Biochemist: The target is phosphopantetheine adenylyltransferase from Actinomycetes: MIRALFPGSFDPFTIGHLDIAERAAAQVGELVVGVGANPAKNPMFTVEQRVAMASAALAHLGNVRVAALQGATMDAARGLGAALIVKGVRGADDAAHEAVQAAFNLEAGGIDTWWIPTRPALSHVSSSAVRELFRLGKDAHRYVPPAISRFMTDNRGGS

The starting nanobody, numbered sequentially, is: ELQLVESGGGLVQAGGSLTVSCAASGRSISSFHMGWSRQAPGKERELVAGIYGNFVTAYADTVKGRFTISRDNAKNTLYLQMNSLKPEDTAMYYCAAAELTGNLARARYWGQGTQVTVSG

Structural biologist: All the structures and binding outcomes we discuss are computed predictions, not measurements.

Biochemist: The first trial changes the binder's His33 to Phe in CDR1 and Phe55 to Leu in CDR2. What happens?

Structural biologist: His33 grazes target Ser55, while Phe55 rests against target Glu48, Ala52 and Phe151. Predicted binding is far weaker, with no reliable pose to show which substitution is responsible.

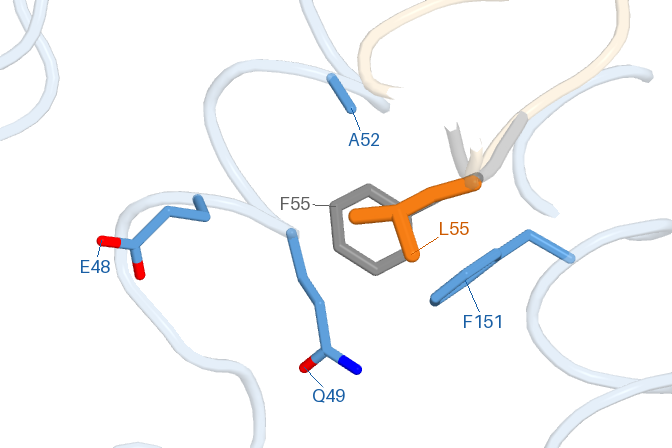
Phe55 to Leu, old side chain gray and new orange, with target Glu48, Gln49, Ala52 and Phe151 in blue. In every panel, a dashed line is a polar contact in that particular model; only those that persist from model to model count as bonds in the text.

Biochemist: What about Phe55 to Leu with Val56 to Trp?

Structural biologist: In the starting design, Val56 nestles among target Ala52, Met53, Ala56, Ala147 and Phe151. The pair greatly weakens predicted binding, and no convincing complex forms. Tryptophan may overfill this hydrophobic patch, though Leu55 could also be to blame.

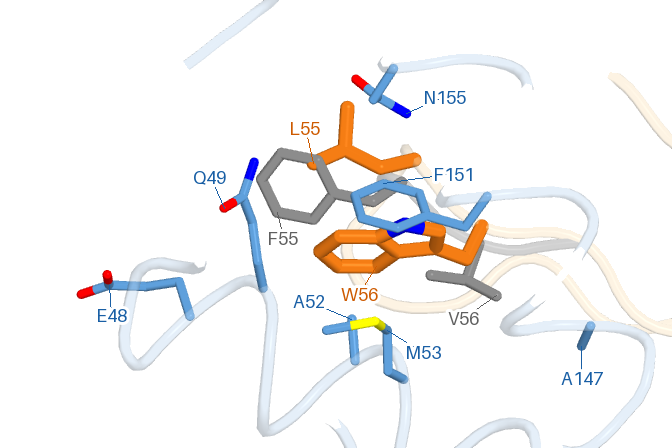
Val56 to Trp and Phe55 to Leu, overlaid on the earlier pose near target Ala52, Met53 and Phe151.

Biochemist: And Ala58 to Val, also in CDR2?

Structural biologist: Ala58 lightly brushes target Ala56, Ala147 and Arg150. Predicted binding is weaker, so the starting design remains the current lead. Valine packs against target Ala147, which doesn't explain the loss.

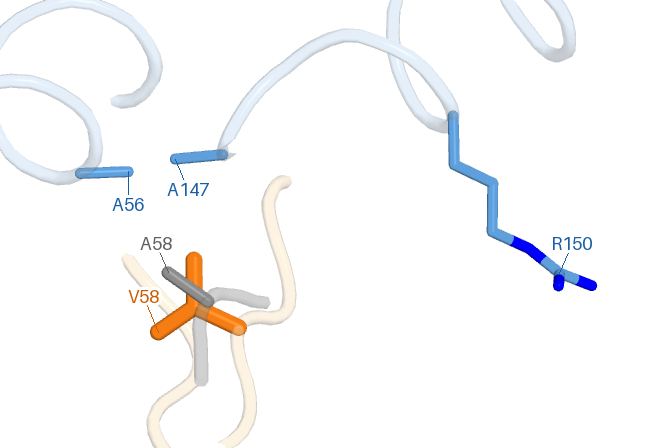
Ala58 to Val beside target Ala56, Ala147 and Arg150.

Biochemist: How do Tyr52 to Gln and Gly53 to Tyr fare in that loop?

Structural biologist: Tyr52 lies across target Ala52, Ser55, Ala56 and Ala59, and Gly53 just reaches target Ala52. Predicted binding is much weaker, and the binder's placement becomes uncertain. Losing the ring over those small residues, crowding the helix at binder position 53, or both could account for it.

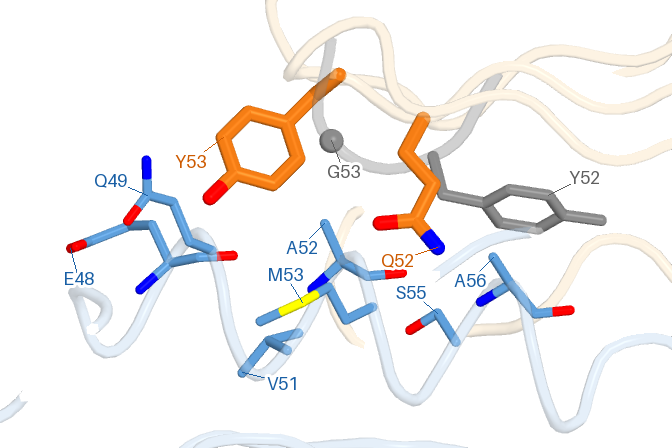
Tyr52 to Gln and Gly53 to Tyr, overlaid on the earlier pose near target Ala52, Ser55 and Ala56.

Biochemist: What does Thr101 to Ser do in CDR3?

Structural biologist: Thr101 skims target Arg65 and Val66, on a strand. Predicted binding is stronger, and this becomes the current lead. Ser101 makes a backbone hydrogen bond to target Arg65 and sits against Ala67. Shedding threonine's methyl group probably lets the loop settle closer to the strand.

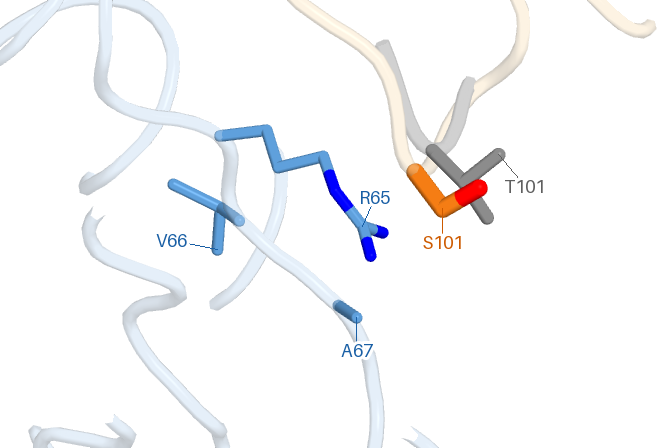
Thr101 to Ser beside target Arg65, Val66 and Ala67.

Biochemist: And nearby Asn103 to Tyr?

Structural biologist: Asn103 hydrogen-bonds to the backbone of target Leu61 and Val64. With tyrosine, predicted binding is far weaker and no pose is trustworthy. A bulky ring presumably cannot reproduce the compact amide's bonds.

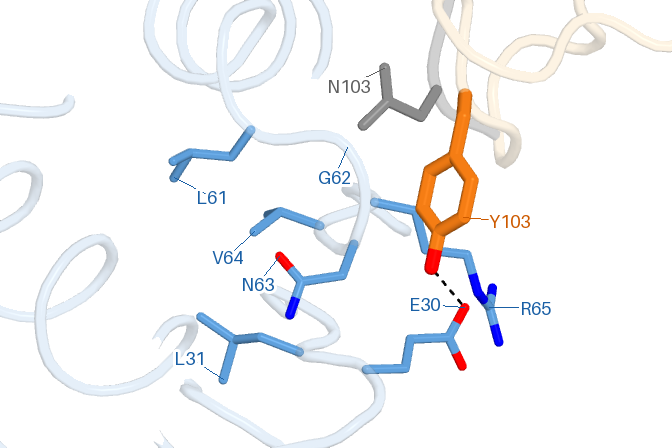
Asn103 to Tyr near target Leu61, Gly62 and Val64.

Biochemist: The next trial pairs Tyr52 to Phe with Ser101 to Pro. How does it go?

Structural biologist: Tyr52 covers the target's alanine-rich patch, and Ser101 engages target Arg65 and Ala67. Predicted binding is weaker. Phe52 keeps the ring's contacts and binder Ala58 gains packing against target Ala147, but Pro101, though still against Ala67, loses the hydrogen bond. Proline's constrained backbone is the likelier cause.

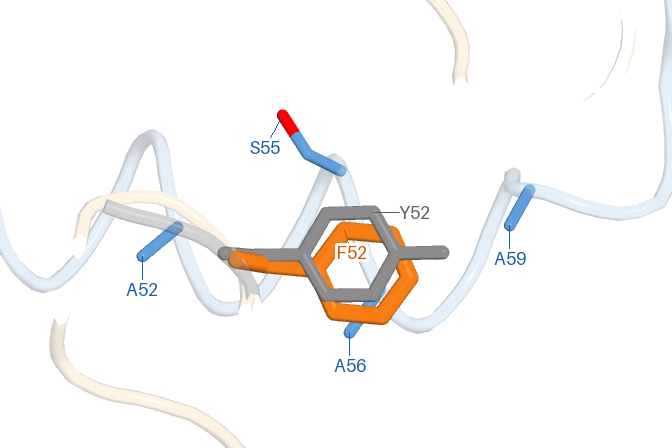
Tyr52 to Phe beside target Ala52, Ser55, Ala56 and Ala59.

Biochemist: Suppose Tyr52 to Phe comes with Arg106 to Asn, in CDR3?

Structural biologist: Tyr52 sits as before, while Arg106 leans on target Gly62 and hydrogen-bonds to its backbone. Predicted binding is stronger, so both substitutions join Ser101 in the current lead. Phe52 covers the same patch, and Asn106 keeps the bond without the packing. The hydroxyl looks dispensable, and a shorter side chain may cost less to immobilize, but neither effect is isolated.

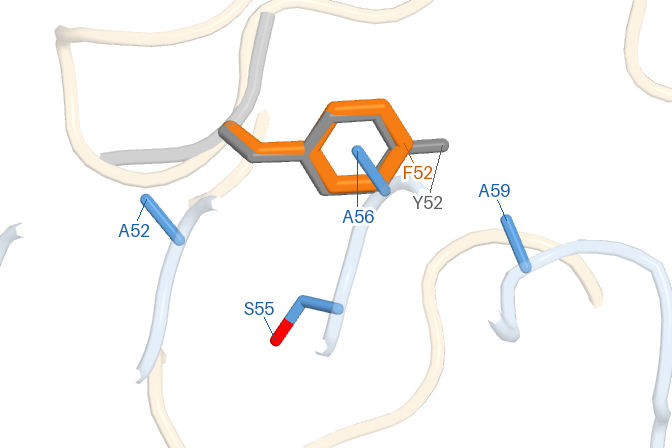
Tyr52 to Phe with target Ala52, Ser55, Ala56 and Ala59.

Biochemist: What about Gly102 to Glu with Asn103 to Thr?

Structural biologist: Gly102 grazes target Arg65, while Asn103 bonds to target Leu61 and Val64 and packs against the latter. Predicted binding is much weaker. Thr103 keeps only the Val64 bond, Glu102 hardly engages Arg65, and Ser101 loses its strand contacts, although binder Val56 picks up target Ile148. Either substitution might push CDR3 out of position.

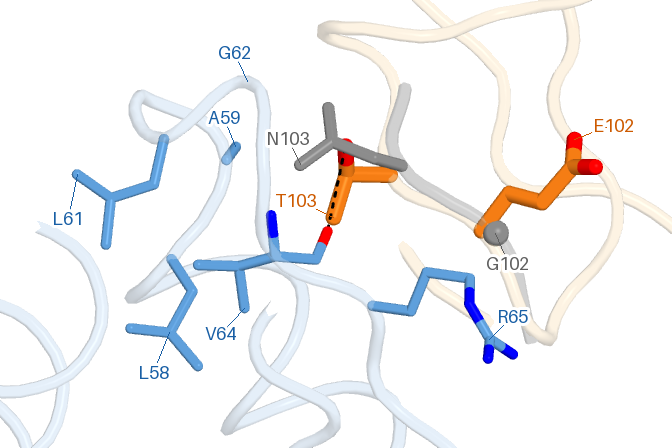
Gly102 to Glu and Asn103 to Thr near target Leu61, Val64 and Arg65.

Biochemist: And Phe52 to Leu alone?

Structural biologist: Phe52 spans target Ala52, Ser55, Ala56 and Ala59. Leucine makes predicted binding far weaker, leaving no dependable pose. Hydrophobicity alone seems insufficient: a surface of such small residues probably needs a broad, flat ring.

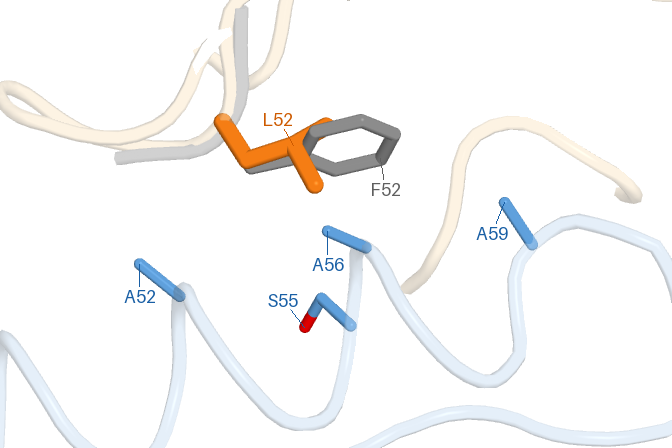
Phe52 to Leu, overlaid on the earlier pose beside target Ala52, Ser55, Ala56 and Ala59.

Biochemist: What comes of Gly53 to Pro?

Structural biologist: Gly53 makes only glancing contact with target Ala52. Predicted binding is far weaker, and the binder finds no clear placement. Glycine may permit a backbone shape or close approach that proline cannot.

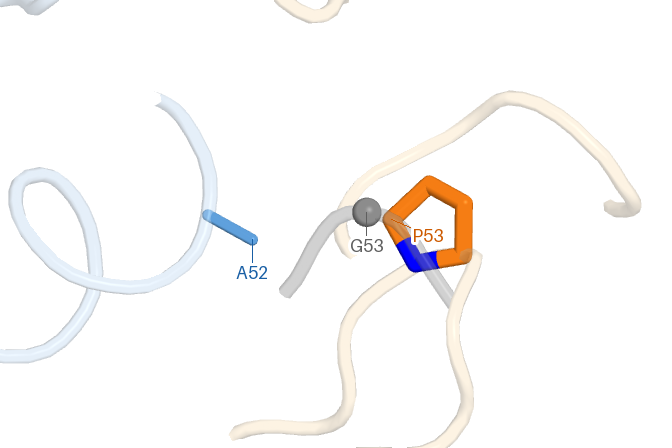
Gly53 to Pro, overlaid on the earlier pose beside target Ala52.

Biochemist: How about Phe52 to Tyr with Ala58 to Lys?

Structural biologist: Phe52 covers its usual patch, and Ala58 brushes target Ala56 and Ala147. Predicted binding is about the same, so the current lead stays. Tyr52 preserves the ring's contacts, while Lys58 bonds to the backbone of target Ala56 and lies against Ala147. Binder Asn103 loses its packing with target Val64, perhaps offsetting those gains.

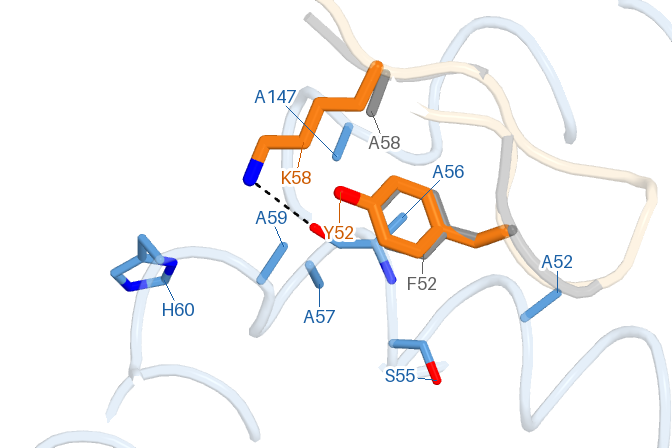
Phe52 to Tyr and Ala58 to Lys near target Ala52, Ala56 and Ala147.

Biochemist: In CDR3, what do Leu100 to Phe and Ala105 to Leu do?

Structural biologist: Leu100 just reaches target Val51 and Val66, and Ala105 target Ala59. Predicted binding is stronger, and both enter the current lead. Phe100 now also grazes target Ser55, while Leu105 skims the target loop from Ala59 to Gly62. Larger hydrophobic side chains may fill out the rim, but such light contacts explain little and single out neither substitution.

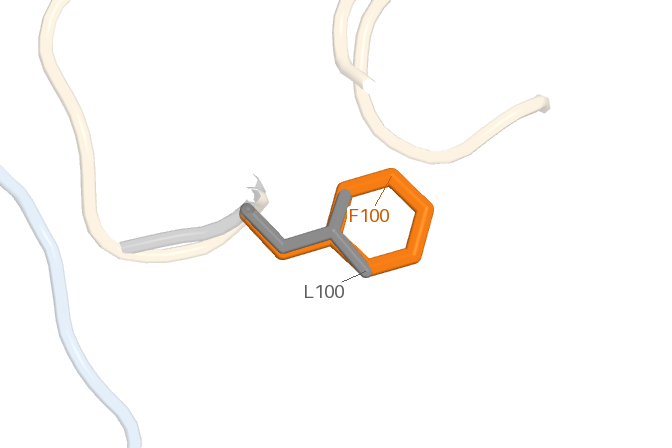
Leu100 to Phe, with no target residue near enough to draw.

Biochemist: And Phe55 to Ala, back in CDR2?

Structural biologist: Phe55 now rests against target Glu48, Gln49, Ala52 and Phe151. Predicted binding is essentially unchanged, and the current lead keeps phenylalanine. Ala55 still contacts target Phe151, and binder Val56 gains packing against target Ala147. The ring apparently contributes less than its contacts suggest.

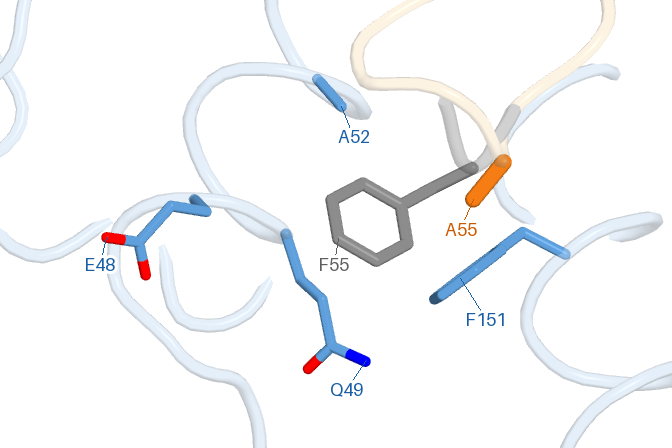
Phe55 to Ala beside target Glu48, Gln49, Ala52 and Phe151.

Biochemist: How do Gly102 to Glu and Asn103 to Thr behave in this lead?

Structural biologist: Gly102 brushes target Arg65 and Val66, while Asn103 bonds to target Leu61 and Val64 and packs against Gly62 and Val64. Predicted binding is again far weaker. Thr103 lies against target Arg65 without those bonds, Glu102 only grazes it, and Ser101 loses its strand contacts. Binder Leu105 settles against target His60 and Leu61, which seemingly cannot make up for the lost hydrogen bonds.

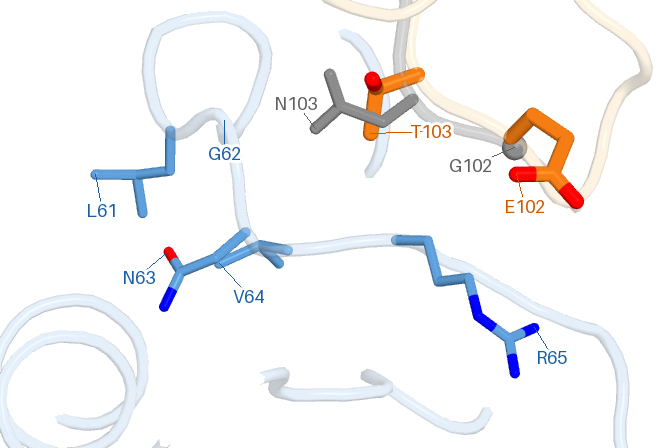
Gly102 to Glu and Asn103 to Thr near target Leu61, Gly62, Val64 and Arg65.

Biochemist: Which design is best overall?

Structural biologist: The one carrying Tyr52 to Phe, Leu100 to Phe, Thr101 to Ser, Ala105 to Leu and Arg106 to Asn. Its predicted binding is far stronger than the starting design's, and its interface is modelled with confidence. Its sequence is: ELQLVESGGGLVQAGGSLTVSCAASGRSISSFHMGWSRQAPGKERELVAGIFGNFVTAYADTVKGRFTISRDNAKNTLYLQMNSLKPEDTAMYYCAAAEFSGNLLNARYWGQGTQVTVSG

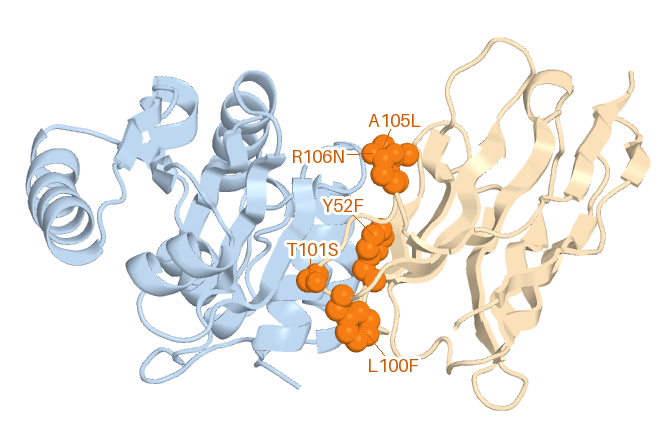
The final complex, target pale blue and binder pale orange, with side chains that differ from the start as orange spheres.

Biochemist: So what does this target want from a binder?

Structural biologist: In CDR2, the predictions favor an aromatic ring at position 52, Phe or Tyr, over the target's alanine-rich patch. They also support keeping Gly53, and Val56 against target Met53 and Phe151. Binder position 55 tolerates alanine.

In CDR3, they favor small polar residues making hydrogen bonds that involve backbone atoms: Ser101 with target Arg65, Asn103 with target Leu61 and Val64, and Asn106 with target Gly62, though Asn106's benefit appears only alongside Phe52. Phe100 and Leu105 help as a pair at the rim.

They disfavor leucine at binder position 52, proline at 53, valine at 58 and tyrosine at 103. Pro101, Trp56, Leu55 and Glu102 with Thr103 also look risky, though each is seen only in combination.